# Designing a nanobody against a DUF2442 protein

The target is a DUF2442 domain-containing protein from Paraburkholderia.

Target sequence: MRGVVFDLRFDNTHLLLNLSDGQSVRFPLNWFPVLKAATATEREHFAISLDQQQLFWPEIDEDLNVAALL

Starting nanobody, numbered sequentially: QVQLVESGGGLVQAGGSLRLSCAASGRTFSTMIMAWFRQAPGKEREFVAAVLPRGRTVYADSVKGRFTISRDNAKNTVFLQMNSLKPEDTAVYYCAAIDLSYRTTDVDNPHYWGQGTQVTVSS

Predicted starting complex, target first:
Amino acid sequence: MRGVVFDLRFDNTHLLLNLSDGQSVRFPLNWFPVLKAATATEREHFAISLDQQQLFWPEIDEDLNVAALL
Amino acid sequence: QVQLVESGGGLVQAGGSLRLSCAASGRTFSTMIMAWFRQAPGKEREFVAAVLPRGRTVYADSVKGRFTISRDNAKNTVFLQMNSLKPEDTAVYYCAAIDLSYRTTDVDNPHYWGQGTQVTVSS
Repeated sequence: MRGVVFDLRFDNTHLLLNLSDGQSVRFPLNWFPVLKAATATEREHFAISLDQQQLFWPEIDEDLNVAALL
Repeated sequence: QVQLVESGGGLVQAGGSLRLSCAASGRTFSTMIMAWFRQAPGKEREFVAAVLPRGRTVYADSVKGRFTISRDNAKNTVFLQMNSLKPEDTAVYYCAAIDLSYRTTDVDNPHYWGQGTQVTVSS
């Protein structure tokens, strides 16, 4: 089983997913239309689920299942 | 080592369809992201579509609704069904693979590339 979400970072064009096992994956924001359309501040306002397998953005009503990306 | 071989390219009239295939060498690559890119003469290579290991698909805006990516993990093959083709779709189409087993992965920089297959759409 891969690591769970440790941290998430953004720049203007990509998100960087950091996992608890030390793995990193960089995805283009274009793959996530709701996040792409959001402001940088809105993208930074995320929560990580208790099991660390999901990400939530309550301000923009977006959720990501990290296992589905991996 | 992974090798990717594309097939199914050719000449087609605008409005027509083509189906591209990409055979991956060796064993199943069910843990890889598989993608298609294309490069028209004089332009930079651009993303077309991807299918993630668990089946989520992603498309460039220019092809949404016309192209469908799919994978057959039993045959280590990825497909691109291209419908309603336009002259603007003329390009060399490349199969690419992103191996998520690496410590650091950038989806925009696939680890493996095929040699490409030419698609020409005439008006």

All structures and outcomes here come from computation, not from experiment.

## T to V at position 105

Is T to V at position 105, in the binder's CDR3, predicted to strengthen binding?

Prediction: Yes, it strengthens binding. Both residues form backbone hydrogen bonds with target S24 and R26 and rest against V25. Valine replaces a hydroxyl with a methyl, which probably suits that nonpolar neighbour. This variant becomes the incumbent, the design on which further mutations are made.

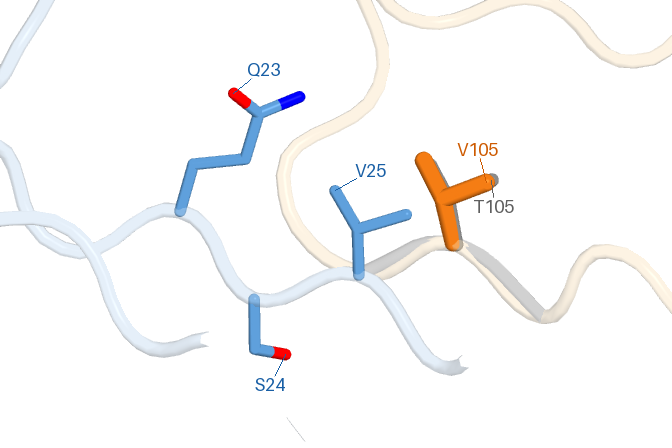
T to V at position 105, old side chain gray and new orange, with target Q23, S24 and V25 in blue. The close-ups each come from a single predicted structure, whose polar contacts are dashed; the text counts only contacts that most of the models share.

## D to V at position 108

Does D to V at position 108, in CDR3, reduce the computed affinity?

Prediction: Yes, it reduces it. Aspartate hydrogen-bonds to target H14, whereas valine touches target P28 instead. The nonpolar contact apparently cannot repay the lost bond, and the incumbent stays.

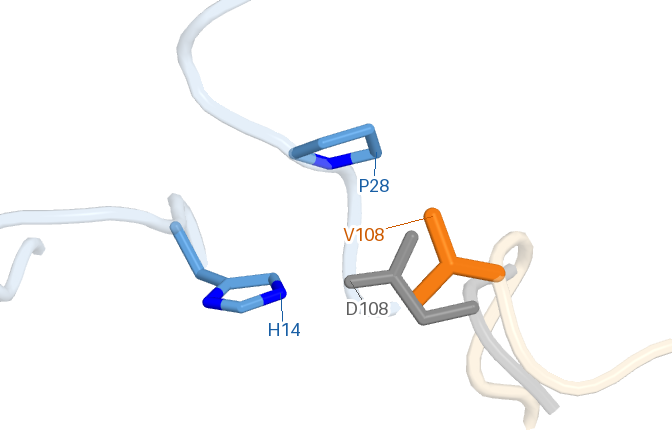
D to V at position 108, with target H14 and P28.

## R to W at position 54, V to F at position 58

Is the design expected to bind worse than the incumbent after R to W at position 54 and V to F at position 58, both in CDR2?

Prediction: Yes, it binds worse. Tryptophan trades contact with target A67 for a hydrogen bond to the L70 backbone, and phenylalanine reaches target F32 and L69 as well as W31. However, binder I33, P53 and V107 lose contacts, so the larger rings may displace their surroundings.

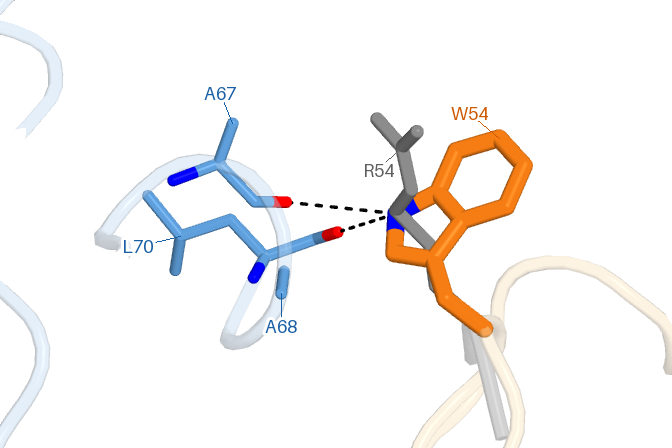
R to W at position 54, with target A67, A68 and L70.

## A to L at position 50

Does A to L at position 50, in CDR2, weaken the modelled interaction?

Prediction: Yes, it weakens it greatly. Alanine lies against target W31, and with leucine the binder cannot be placed reliably. A likely reading is that W31 needs the room a small side chain leaves.

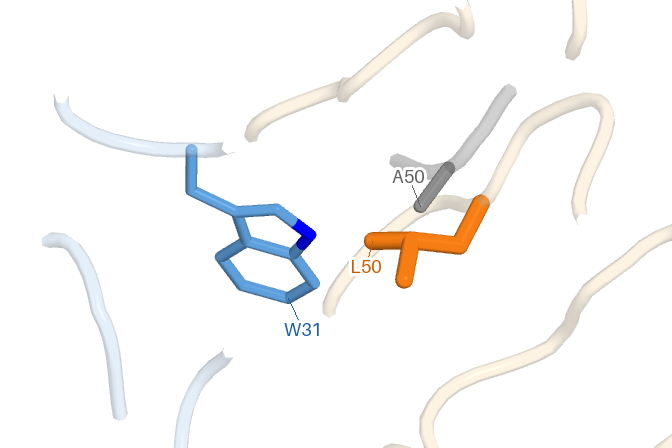
A to L at position 50, with target W31.

## L to D at position 100, T to W at position 104

True or false: L to D at position 100 with T to W at position 104, both in CDR3, would boost predicted affinity.

Prediction: False; affinity falls sharply. Leucine touches target V25 and L70 while its backbone bonds to Q23, and threonine only grazes target S24. The variant yields no dependable complex. A charge among nonpolar residues, the added bulk, or both could be responsible.

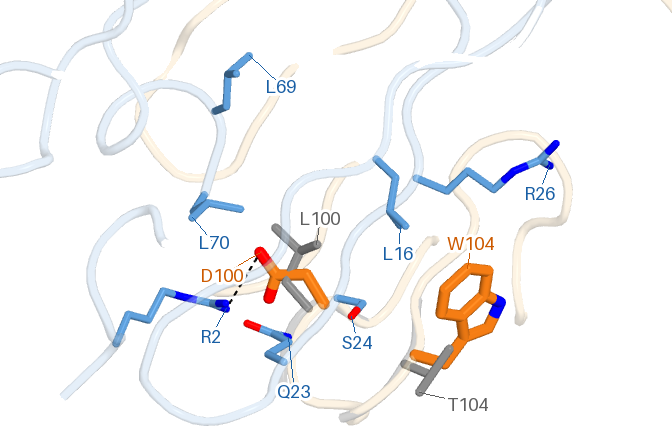
L to D at position 100 and T to W at position 104, with target residues including Q23, S24 and L70.

## L to F at position 52, R to K at position 103

Do L to F at position 52, in CDR2, and R to K at position 103, in CDR3, strengthen modelled binding?

Prediction: No, binding stays about the same. Phenylalanine keeps target W31 and L69 and adds F27. Lysine retains the backbone pairing with target S24 but loses arginine's hydrogen bond to the D21 backbone. Gains and losses may cancel, and the incumbent stands.

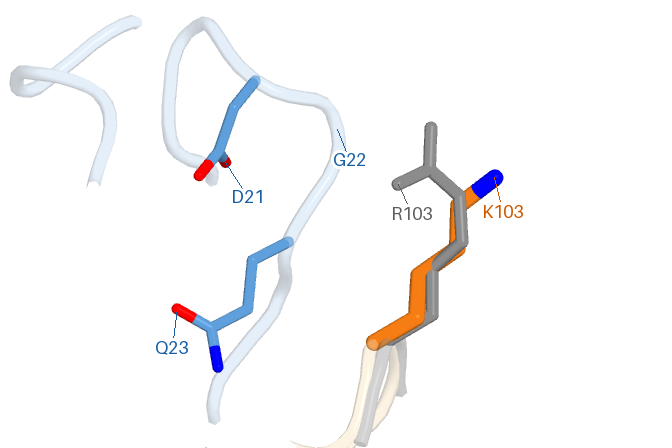
R to K at position 103, with target D21, G22 and Q23.

## L to F at position 52, D to E at position 108

Do L to F at position 52 and D to E at position 108 reduce the expected affinity?

Prediction: No, they raise it. Phenylalanine again adds target F27, while the longer glutamate keeps the hydrogen bond to target H14 and also reaches P28. Fuller packing with the polar bond intact plausibly helps, though neither mutation is tested alone. Both join the incumbent.

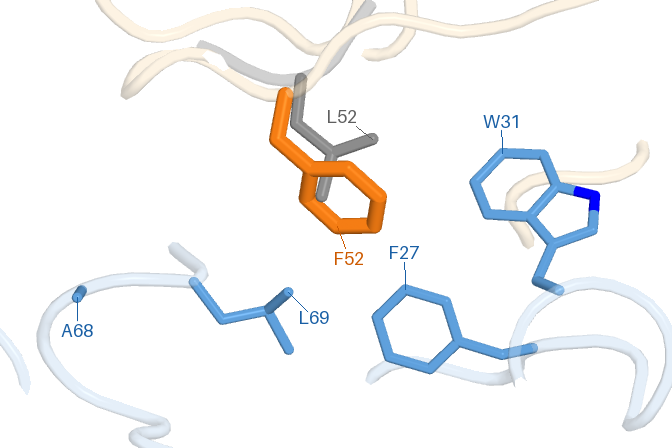
L to F at position 52, with target F27, W31, A68 and L69.

## T to N at position 31, R to H at position 56

Is the design predicted to bind worse than the incumbent after T to N at position 31, in CDR1, and R to H at position 56, in CDR2?

Prediction: No, it binds better. Threonine has no steady partner, whereas asparagine hydrogen-bonds to target R2. Histidine touches target L69 where arginine touches F32. The new bond may explain the gain, but the mutations arrive together, and both are carried forward.

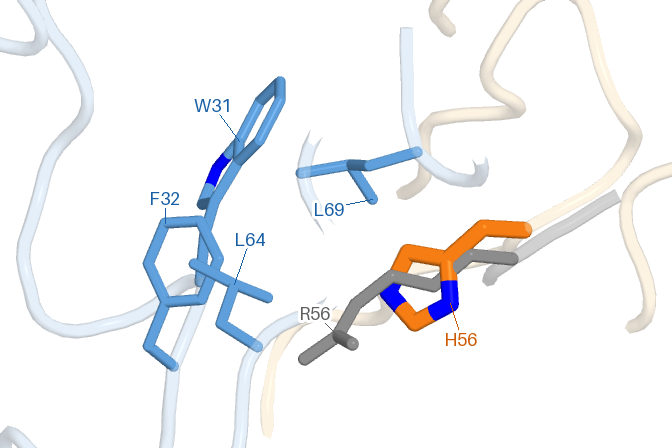
R to H at position 56, with target W31, F32, L64 and L69.

## N to I at position 31, V to I at position 105

Do N to I at position 31 and V to I at position 105 weaken the computed interaction?

Prediction: No, it is essentially unaffected. The bond to target R2 disappears, while binder I105 keeps valine's contacts and adds target Q23. Either these offset each other or neither matters much. The incumbent remains.

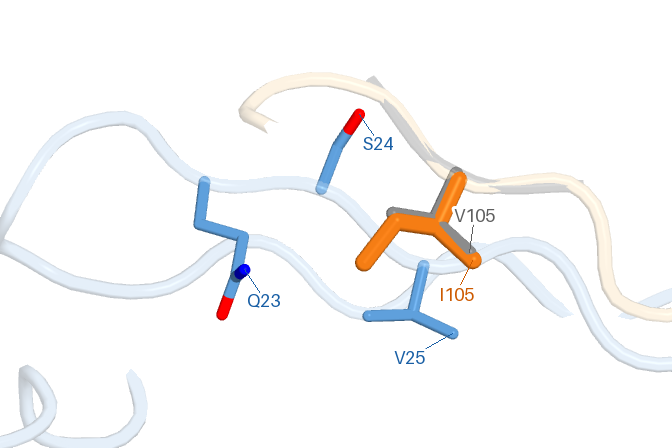
V to I at position 105, with target Q23, S24 and V25.

## I to R at position 98, V to Y at position 105

True or false: I to R at position 98 with V to Y at position 105, both in CDR3, would boost modelled affinity.

Prediction: False; affinity drops steeply. Isoleucine only brushes target W31, and valine sits against target V25. No trustworthy arrangement emerges for the variant. Arginine may bury a charge, or tyrosine may crowd the paired backbones.

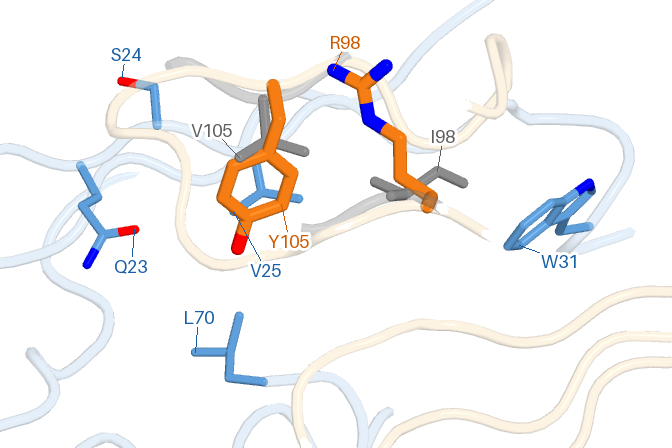
I to R at position 98 and V to Y at position 105, with target residues including V25 and W31.

## F to A at position 52

Is F to A at position 52 expected to strengthen binding?

Prediction: No, binding gets weaker. Phenylalanine spans target F27, W31, L69 and L70, but alanine reaches only L69. Other binder contacts shift too, yet this single mutation suggests that the hydrophobic patch needs a substantial side chain.

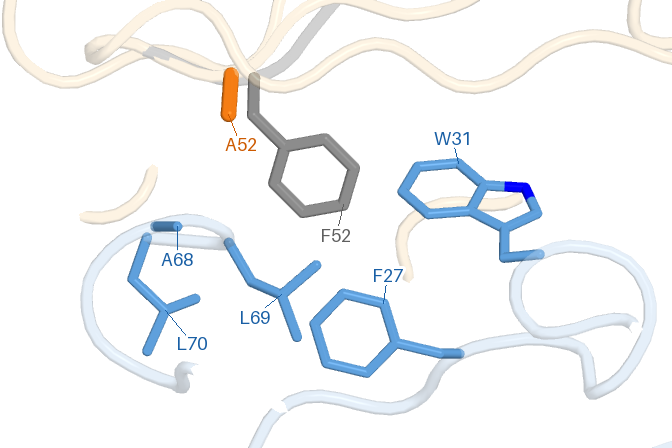
F to A at position 52, with target F27, W31, A68, L69 and L70.

## N to D at position 31, D to G at position 106

Do N to D at position 31, in CDR1, and D to G at position 106, in CDR3, reduce predicted affinity?

Prediction: Yes, they reduce it. Despite its complementary charge, binder D31 hardly meets target R2, and the hydrogen bond goes. Glycine gives up the salt bridge to target R26 and may loosen the loop. Either loss could contribute.

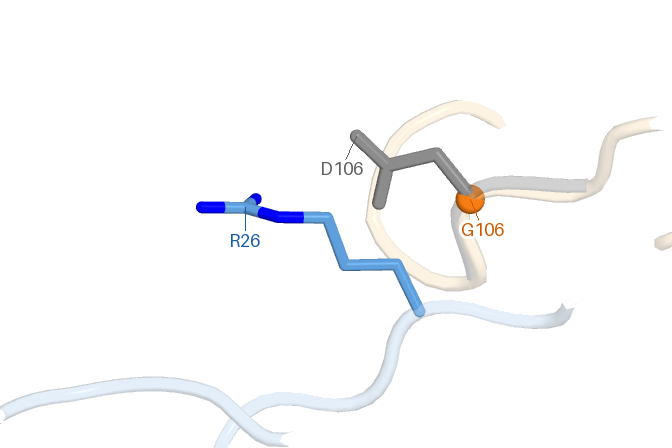
D to G at position 106, with target R26.

## F to S at position 52, Y to I at position 102

Is modelled binding worse than the incumbent's after F to S at position 52, in CDR2, and Y to I at position 102, in CDR3?

Prediction: Yes, it is worse. Serine bonds to the target A68 backbone but abandons F27, W31 and L70. Isoleucine preserves tyrosine's backbone bond to target Q23. The missing ring at position 52 seems the likelier cause, given the alanine variant.

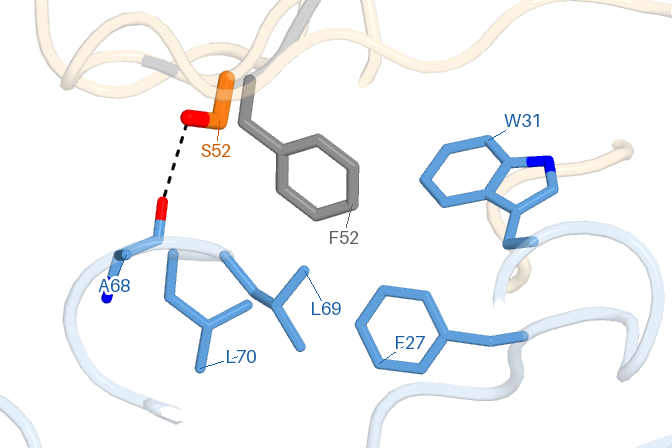
F to S at position 52, with target F27, W31, A68, L69 and L70.

## D to L at position 106, V to S at position 107

Do D to L at position 106 and V to S at position 107, both in CDR3, weaken the predicted interaction?

Prediction: Yes, by a wide margin. Leucine touches target R26 but cannot form the salt bridge. Serine adds a hydrogen bond to the R26 backbone yet loses target P28 and sets a polar group against F27 and W31. Charge pairing and hydrophobic packing probably both suffer.

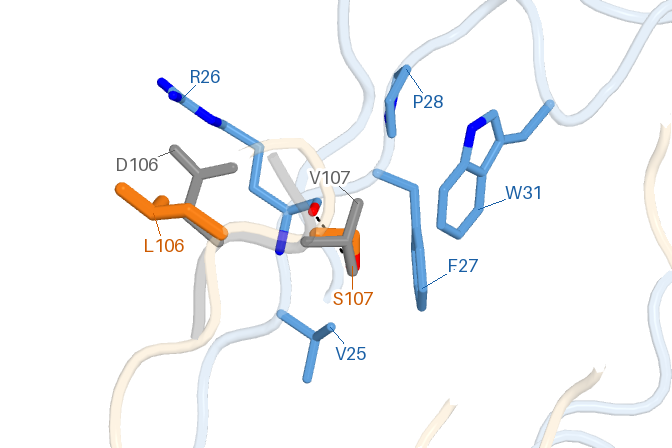
D to L at position 106 and V to S at position 107, with target residues including R26, F27, P28 and W31.

## L to Y at position 100, V to W at position 105

True or false: L to Y at position 100 with V to W at position 105 would boost computed affinity.

Prediction: False; affinity is far lower. In the incumbent, these positions make backbone bonds to target Q23, S24 and R26. Large rings may not fit so near that strand, although the variant's placement is too uncertain to tell.

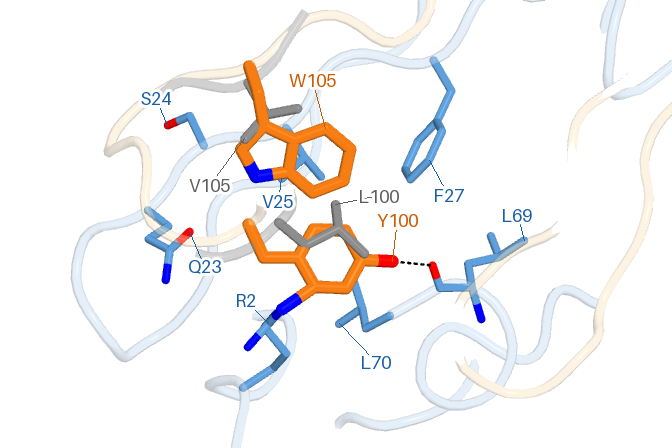
L to Y at position 100 and V to W at position 105, with target residues including Q23, S24 and V25.

## R to H at position 103, D to W at position 106

Are R to H at position 103 and D to W at position 106 expected to strengthen binding?

Prediction: No, binding gets weaker. Histidine keeps arginine's contacts and adds a bond to the target G22 backbone. Tryptophan lies against target R26 without a salt bridge, which plausibly outweighs that gain.

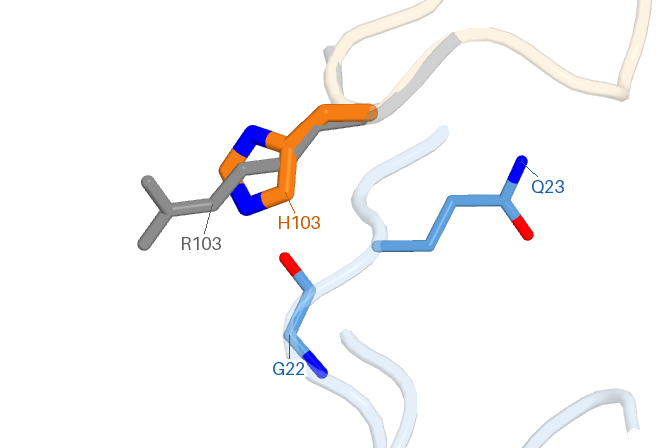
R to H at position 103, with target G22 and Q23.

## The final design and what the target wants

The best design is the last incumbent, predicted to bind far better than the start. It carries T to N at position 31, L to F at position 52, R to H at position 56, T to V at position 105 and D to E at position 108.

Final sequence: QVQLVESGGGLVQAGGSLRLSCAASGRTFSNMIMAWFRQAPGKEREFVAAVFPRGHTVYADSVKGRFTISRDNAKNTVFLQMNSLKPEDTAVYYCAAIDLSYRTVDVENPHYWGQGTQVTVSS

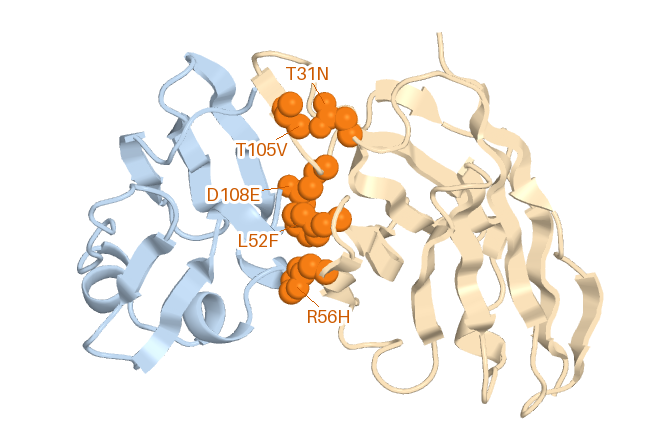
The final complex, target pale blue and binder pale orange, with side chains that differ from the start as orange spheres.

The predictions favor a CDR3 whose backbone pairs with target S24 and R26 through binder positions 103, 105 and 107. They prefer valine or isoleucine at 105 and valine at 107, alongside aspartate at 106 for target R26 and glutamate at 108 for target H14 and P28.

They also favor a hydrophobic cradle for target W31, built from binder I33, F47, V58, a small alanine at 50 and a large nonpolar residue such as phenylalanine at 52. Binder N31 and H56 help as a pair, though the bond to target R2 may be dispensable.

The predictions argue against enlarging binder position 50, shrinking 52 or making 108 nonpolar. Less certainly, because the evidence comes from paired mutations, they discourage removing the acid at 106, a polar residue at 107, charges at 98 or 100, and large rings at 54, 58, 100, 104 or 105.